Fitting a nanobody to a UBN2_3 domain-containing protein

The site on this target, a UBN2_3 domain-containing protein from asterids, posed a mixed chemical problem. A binder had to cover a helical surface of glycines and hydrophobic side chains while accommodating the acidic and basic residues around it.

Target sequence: MASRAPCTFNIGNQTSTIETLTGTNFKRWKEDIGIQLGLMDLDIVLRKDEFPKPTEQSSIDEKAKYEKWKRVNCLCLMIIKRSISHNLIGALPEIEKAKKFFDDIAEKYQVI

Starting nanobody: QVQLVESGGGLVQAGGSLRLSCAASGFTFNLFLMGWYRQAPGKEREFVAAIVARDGSTYYADSVKGRFTISRDNAKNTVYLQMNSLKPEDTAVYYCAVLLPPRGSIFDYERYWGQGTQVTVSS

Co-folded model of the target and the binder:
């Protein structure tokens, strides 16, 4: 029973330039993802892990911040997932937070 | 310290052209990303155009593609925005920006902004 709502997104033409992640292009892939996030100011929103889910007592401002964070998180996940193969996606656990999803991939592929 | 100085803004009739310049100093000119953003009255700042330091790749917002051209002169540490076929909707304060990612993270870019230059397009 998936309760995840479909993301509403318009990524525009910026994501068409991201190479698919391979074993040999991690630095390029990381930079390409970073360019897309930075251009759309998505990184600013995701610096915090997650805003608390609103309650009936939450202010209008708190509810709006959570909804914005949720939309940006969904958009970022779609950008990352479009740039990796079905095989890799199928081998990863389901992770709902884009920052953790990216960090886990980066840790696996990082060769310093 | 990083400093960005924009110039080239002004008042122009619809259909006209302007060329913005952004002179950058206080760092080596191998920045990650340089670009232009704009903010119209009552709206949030939005992306206009960017150029990537590593390979010169350029990016444009759909609303300006085909009309605006970003370029750079590494010898002068300067980025240019050639704006042609200007429309009243292009009226905004235009900001030059540079983005540097911290090492190892794409979720915490350092952002440096110029003071902005006003572009006004009359009908």
């Amino acid at each position: 029973m998936a309760s995840r709502a479909p993301c509403t997104f318009n990524i525009g033409n910026q994501t068409s330039t991201i190479e698919t992640l391979t074993g040999t292009n991690f630095k390029r892939w990381k930079e390409d993802i970073g360019i897309q996030l930075g251009l759309m100011d998505l990184d600013i929103v995701l610096r915090k892990d997650e805003f608390p889910k609103p309650t009936e007592q939450s202010s209008i401002d708190e509810k709006a911040k959570y909804e914005k964070w949720k939309r940006v998180n969904c958009l970022c996940l779609m950008i990352i997932k479009r740039s990796i193969s079905h095989n890799l996606i199928g081998a990863l656990p389901e992770i709902e937070k884009a920052k953790k999803f990216f960090d886990d991939i980066a840790e696996k592929y990082q060769v310093i | 310290q990083v400093q960005l100085v924009e110039s080239g803004g002004g008042l122009v009739q619809a259909g006209g052209s302007l060329r913005l310049s952004c002179a950058a100093s206080g760092f080596t000119f191998n920045l990650f990303l340089m670009g232009w953003y704009r903010q119209a009255p009552g709206k949030e700042r939005e992306f206009v155009a960017a150029i990537v330091a590593r390979d010169g790749s350029t990016y444009y917002a759909d609303s300006v593609k085909g009309r605006f051209t970003i370029s750079r002169d590494n010898a002068k540490n300067t980025v240019y925005l050639q704006m042609n076929s200007l429309k009243p909707e292009d009226t905004a304060v235009y900001y030059c920006a540079v983005l540097l990612p911290p090492r190892g993270s794409i979720f915490d870019y350092e952002r440096y902004w110029g003071q902005g230059t006003q572009v006004t397009v009359s009908s």

Numbering is sequential along each chain and follows no antibody scheme. All structures and binding outcomes here were computational estimates, and none was measured.

At the start, the nanobody's CDR1 and CDR2 loops lay against target Ile35 and Leu39, while CDR3 covered target Gly34 and Gly38 and reached Leu46 and Phe102. Each round mutated the template, meaning the best design so far, and only improvements were carried forward.

1. Compared with the template, the binder carrying arginine 111 to lysine showed a loss of predicted affinity. Arg111 had formed salt bridges with target Asp41 and Asp43 and a hydrogen bond to the Gly38 backbone. The variant could not be placed reliably, so perhaps the shorter lysine could not sustain that network in this setting.

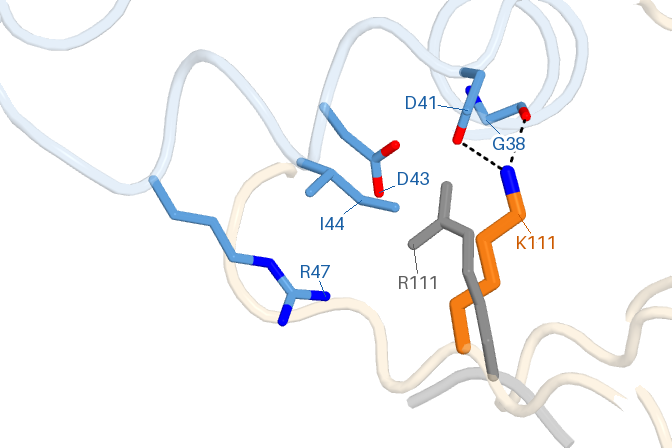
Arginine 111 to lysine near target Gly38, Asp41 and Asp43, with the old side chain gray, the new one orange and target residues blue. These views use one predicted model apiece and draw its polar contacts as dashes; the text goes by what most predictions agree on, which may be fewer bonds.

2. The variant with leucine 33 to isoleucine and serine 57 to arginine was predicted to bind better and became the template. Binder Ile33 touched target Ile35 as well as Leu39. Arg57 replaced an unengaged serine and paired with target Glu31 and Asp32, despite nearby Arg28. Either mutation could have supplied the gain.

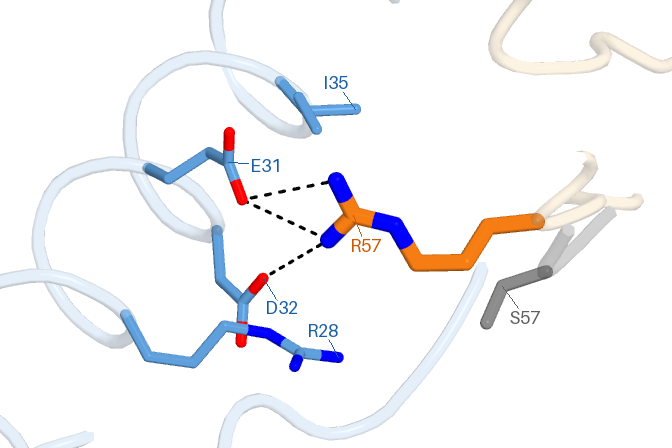
Serine 57 to arginine near target Arg28, Glu31 and Asp32.

3. Following aspartate 55 to glycine and arginine 57 to threonine, the binder was expected to hold far less tightly. No dependable pose emerged. Asp55 had lacked a steady partner, so losing the Arg57 salt bridges seemed the likelier cause, though glycine may also have loosened the loop.

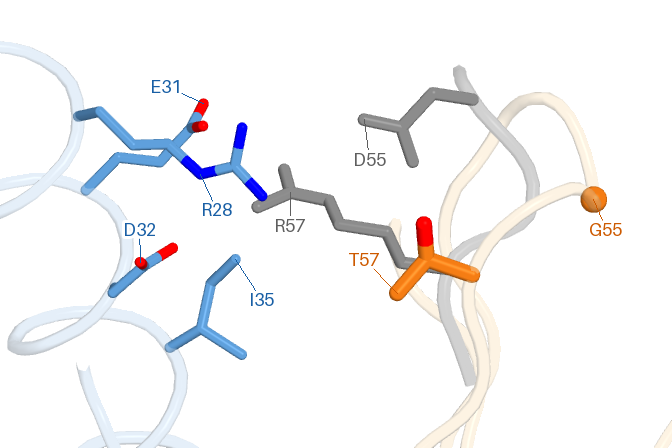
Aspartate 55 to glycine and arginine 57 to threonine, overlaid on the template's pose near target Glu31 and Asp32.

4. Changing phenylalanine 32 to tryptophan and aspartate 108 to glutamate left a roughly equal binder in the model. Trp32 lost the contact with target Ile35, and Glu108 only grazed target Asp43 and Arg47, giving up the salt bridge to the latter. Neither original contact appeared essential.

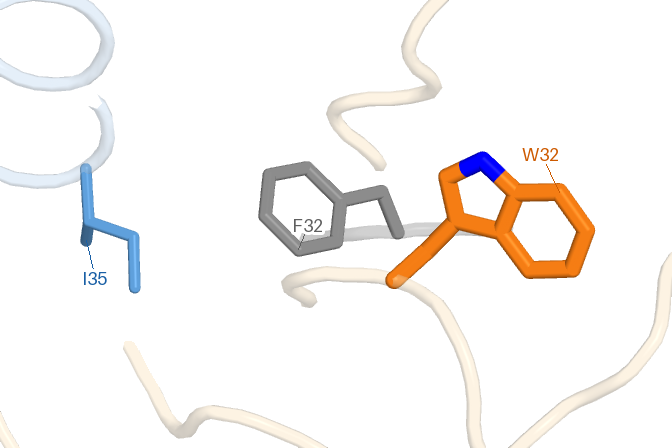
Phenylalanine 32 to tryptophan near target Ile35.

5. Against the template, leucine 99 to tyrosine, phenylalanine 107 to methionine and aspartate 108 to asparagine lowered computed affinity. Tyr99 reached target Leu39, and Asn108 hydrogen-bonded to target Arg47 in place of the salt bridge. Met107 still met target Leu46 and Phe102 but lost Lys30 and a backbone hydrogen bond to Arg47. The individual effects could not be separated.

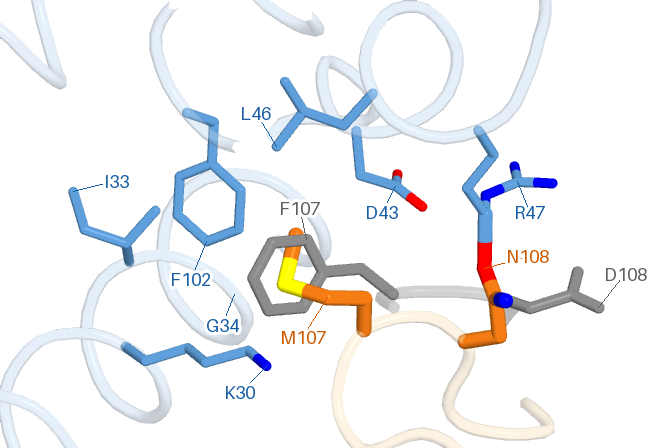
Phenylalanine 107 to methionine and aspartate 108 to asparagine near target Leu46, Arg47 and Phe102.

6. The tyrosine 109 to histidine variant was predicted to be less able to bind. Tyrosine had lain across target Gly34 and Gly38, hydrogen-bonding to the Gly34 backbone, and histidine traded all this for a hydrogen bond to target Asp43. Glycines leave a helix's backbone exposed, and the larger ring probably covered it better.

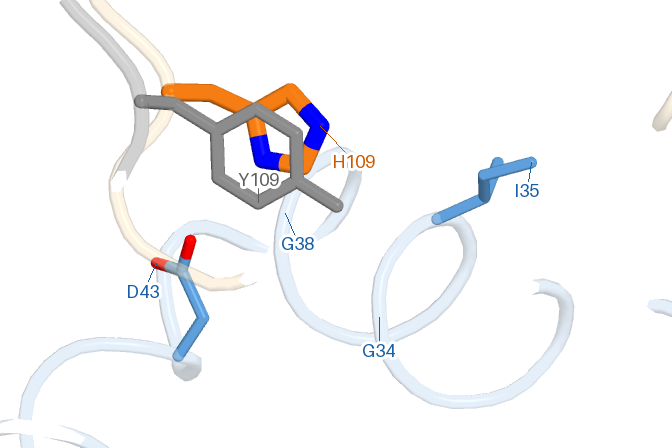
Tyrosine 109 to histidine near target Gly34, Gly38 and Asp43.

7. Following aspartate 108 to glutamate alone, the binder was expected to hold about as tightly as the template. Glutamate stayed against target Arg47 without the salt bridge, again suggesting that this ion pair contributed little.

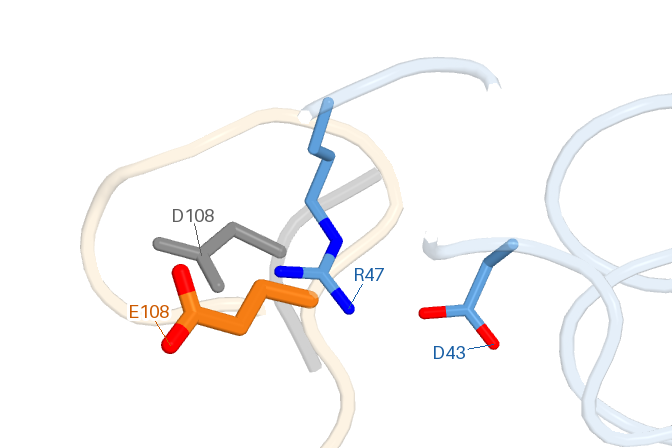
Aspartate 108 to glutamate near target Asp43 and Arg47.

8. Mutating tyrosine 109 to glutamate gave a much weaker predicted binder. The model found no convincing placement. Presumably the mutation uncovered the target's glycines while bringing negative charge close to its Asp43.

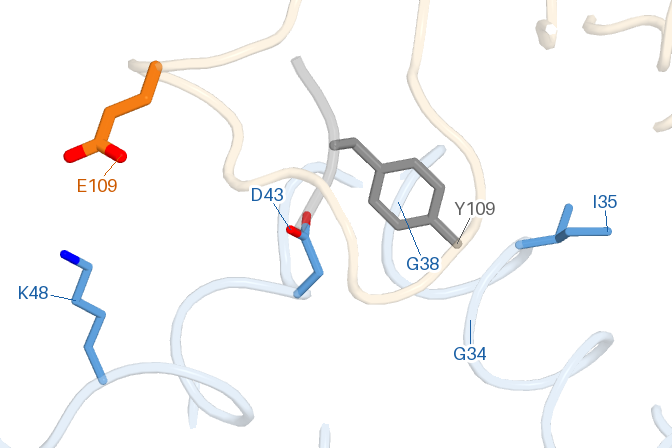
Tyrosine 109 to glutamate, overlaid on the template's pose near target Gly34, Gly38 and Asp43.

9. The binder carrying isoleucine 33 to glutamine, tyrosine 59 to leucine and arginine 111 to glutamate showed a large loss of modelled affinity. Its pose was uncertain. Binder Ile33 and Tyr59 had both covered target Ile35 and Leu39, and Glu111 would have faced target Asp41 and Asp43, so poorer packing and repulsion were both plausible.

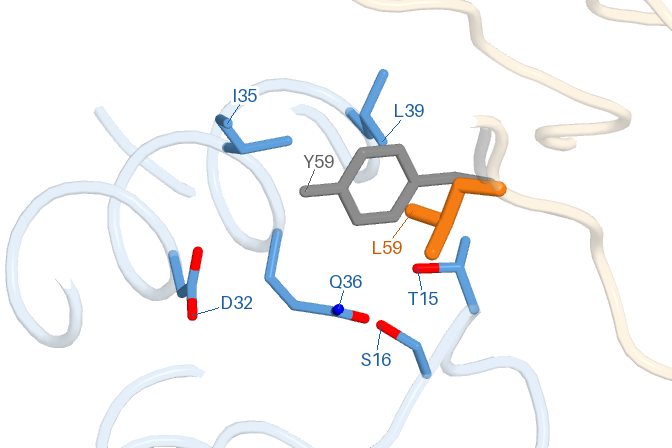
Tyrosine 59 to leucine, overlaid on the template's pose near target Thr15, Ile35 and Leu39.

10. The proline 102 to arginine variant was predicted to bind better and became the template. Its own contacts did not explain this, since proline had no steady partner and arginine merely approached the like-charged target Arg47. Elsewhere, binder Tyr59 gained a hydrogen bond to target Asp32 and binder Leu99 reached target Leu39, so removing proline may have let the interface resettle.

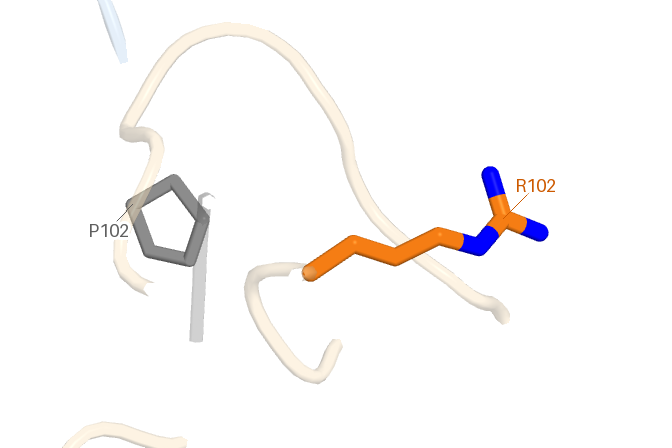
Proline 102 to arginine, with no target residue close enough to be drawn.

11. Following threonine 58 to serine, phenylalanine 107 to isoleucine and arginine 111 to lysine, the binder was expected to hold less tightly. Position 58 remained unengaged. Ile107 lost target Lys30, Gly34 and the backbone hydrogen bond to Arg47, while Lys111 kept the salt bridge to target Asp41 but not Asp43. Either loss could have mattered.

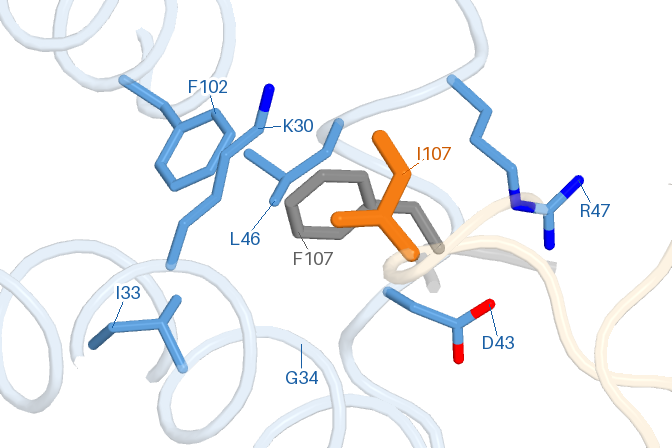
Phenylalanine 107 to isoleucine near target Gly34, Leu46 and Phe102.

12. Changing tyrosine 59 to lysine, proline 101 to leucine and tyrosine 109 to tryptophan made a stronger predicted binder, and all three were kept. Lys59 stayed on target Ile35 and Leu39, hydrogen-bonding to Ser16 instead of Asp32. Leu101, like the proline, had no steady contact. Trp109 preserved tyrosine's contacts and extended to target Ile35 and Asp43, consistent with a broad ring suiting this surface, though its share was not isolated.

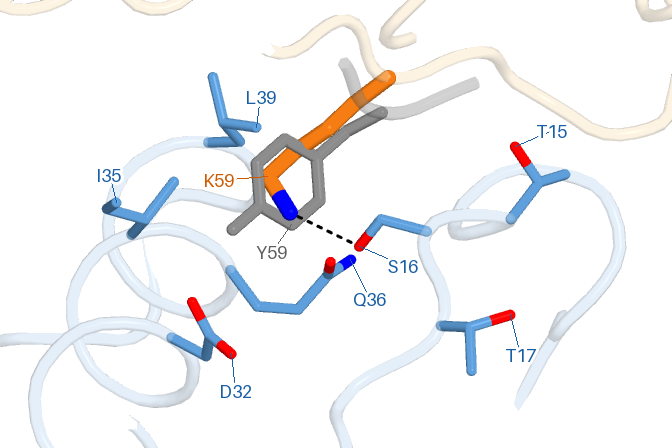
Tyrosine 59 to lysine near target Ser16, Asp32, Ile35 and Leu39.

13. Relative to the template, phenylalanine 107 to valine, aspartate 108 to tryptophan and arginine 111 to phenylalanine sharply reduced computed affinity. No credible complex emerged. Likely causes included shrinking the side chain against target Leu46 and Phe102 and removing the charge paired with target Asp41 and Asp43.

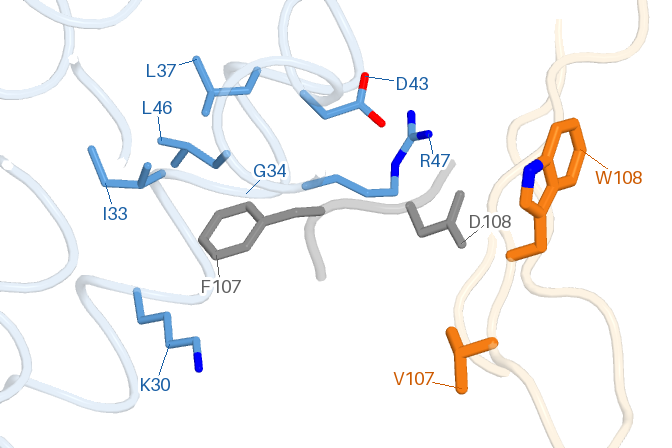
Phenylalanine 107 to valine and aspartate 108 to tryptophan, overlaid on the template's pose near target Gly34, Leu46 and Arg47.

14. The arginine 111 to tyrosine variant was predicted to be far less able to bind. It too lacked a reliable pose. A neutral ring cannot form salt bridges with target Asp41 and Asp43, so this single mutation argued for positive charge here.

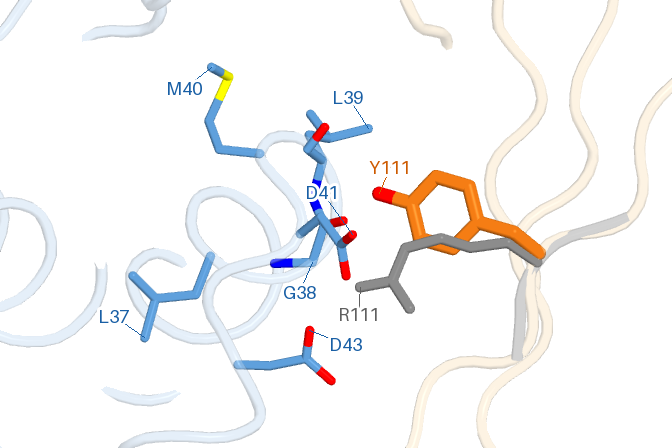
Arginine 111 to tyrosine, overlaid on the template's pose near target Gly38, Asp41 and Asp43.

15. Following leucine 100 to arginine, arginine 103 to serine and arginine 111 to lysine, the binder was expected to hold more tightly and became the template. Positions 100 and 103 had no steady contacts before or after. Lys111 lost target Asp43 but kept Asp41 and hydrogen-bonded to the Gly38 and Leu39 backbones. Binder Lys59 gained bonds to target Thr17 and Asp32. Given rounds 1 and 11, lysine's suitability at 111 apparently depended on the surrounding sequence.

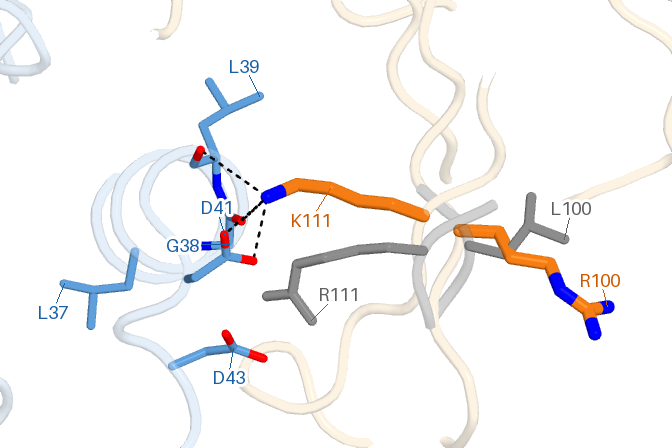
Arginine 111 to lysine and leucine 100 to arginine, with target Gly38, Leu39 and Asp41.

16. Mutating phenylalanine 107 to tyrosine left a weaker binder in the model. The ring kept target Leu46 and Arg47 but lost Lys30, Gly34 and Phe102, and neighbouring binder Ile106 also lost packing. The added hydroxyl probably fitted poorly in this largely hydrophobic patch.

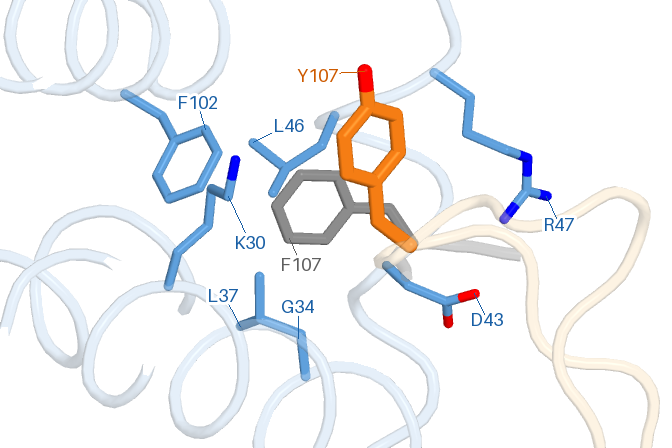
Phenylalanine 107 to tyrosine near target Gly34, Leu46 and Phe102.

17. The binder carrying isoleucine 33 to valine, leucine 99 to glutamine and phenylalanine 107 to valine showed a steep fall in predicted affinity. Val33 still met target Ile35, but Gln99 only brushed target Gly38 and Leu39, and Val107 retained just target Leu46. The pose shifted and binder Lys59 lost its polar contacts, perhaps because the hydrophobic seating had weakened.

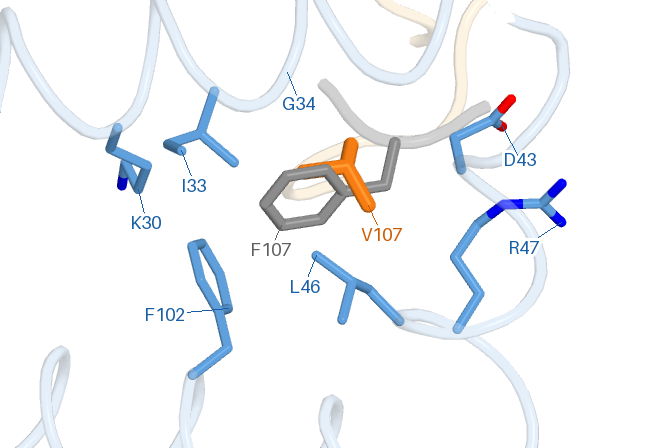
Phenylalanine 107 to valine near target Gly34, Leu46 and Phe102.

18. The variant with leucine 99 to valine and phenylalanine 107 to tyrosine was predicted to bind far less well. It could not be positioned with confidence. Tyr107 alone had cost less, suggesting that Leu99's reach to target Gly38 and Leu39 also mattered.

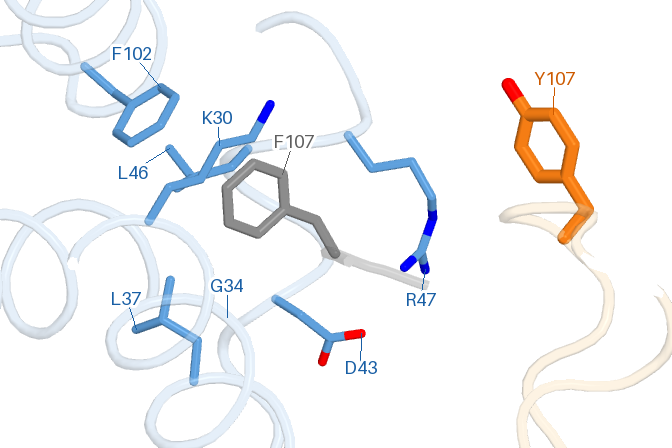
Phenylalanine 107 to tyrosine, overlaid on the template's pose near target Leu46 and Phe102.

The best design came from round 15, with a confidently modelled interface and far better predicted binding than the start. It carried Ile33, Arg57, Lys59, Arg100, Leu101, Arg102, Ser103, Trp109 and Lys111.

Final sequence: QVQLVESGGGLVQAGGSLRLSCAASGFTFNLFIMGWYRQAPGKEREFVAAIVARDGRTKYADSVKGRFTISRDNAKNTVYLQMNSLKPEDTAVYYCAVLRLRSGSIFDWEKYWGQGTQVTVSS

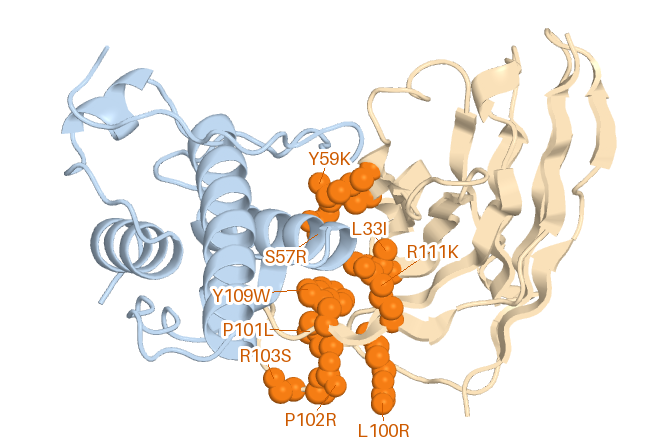
The final complex, with the target pale blue, the binder pale orange and side chains that differ from the start as orange spheres.

For this target, the predictions favored a hydrophobic centre flanked by positive charge. In the centre, that meant phenylalanine at binder position 107 against target Leu46 and Phe102, tyrosine or tryptophan at 109 over target Gly34 and Gly38, and leucine at 99 beside target Leu39. On the flanks, the better designs had arginine at 57 facing target Glu31 and Asp32, and a side chain at 59 able both to pack and to hydrogen-bond. Position 111 called for a cation facing target Asp41, either arginine or, in a suitable background, lysine.

The predictions tolerated glutamate at binder position 108, and favored arginine over proline at 102 for reasons that remained unclear. They argued against a smaller or hydroxylated side chain at 107, histidine or glutamate at 109, and an aromatic or acidic residue at 111.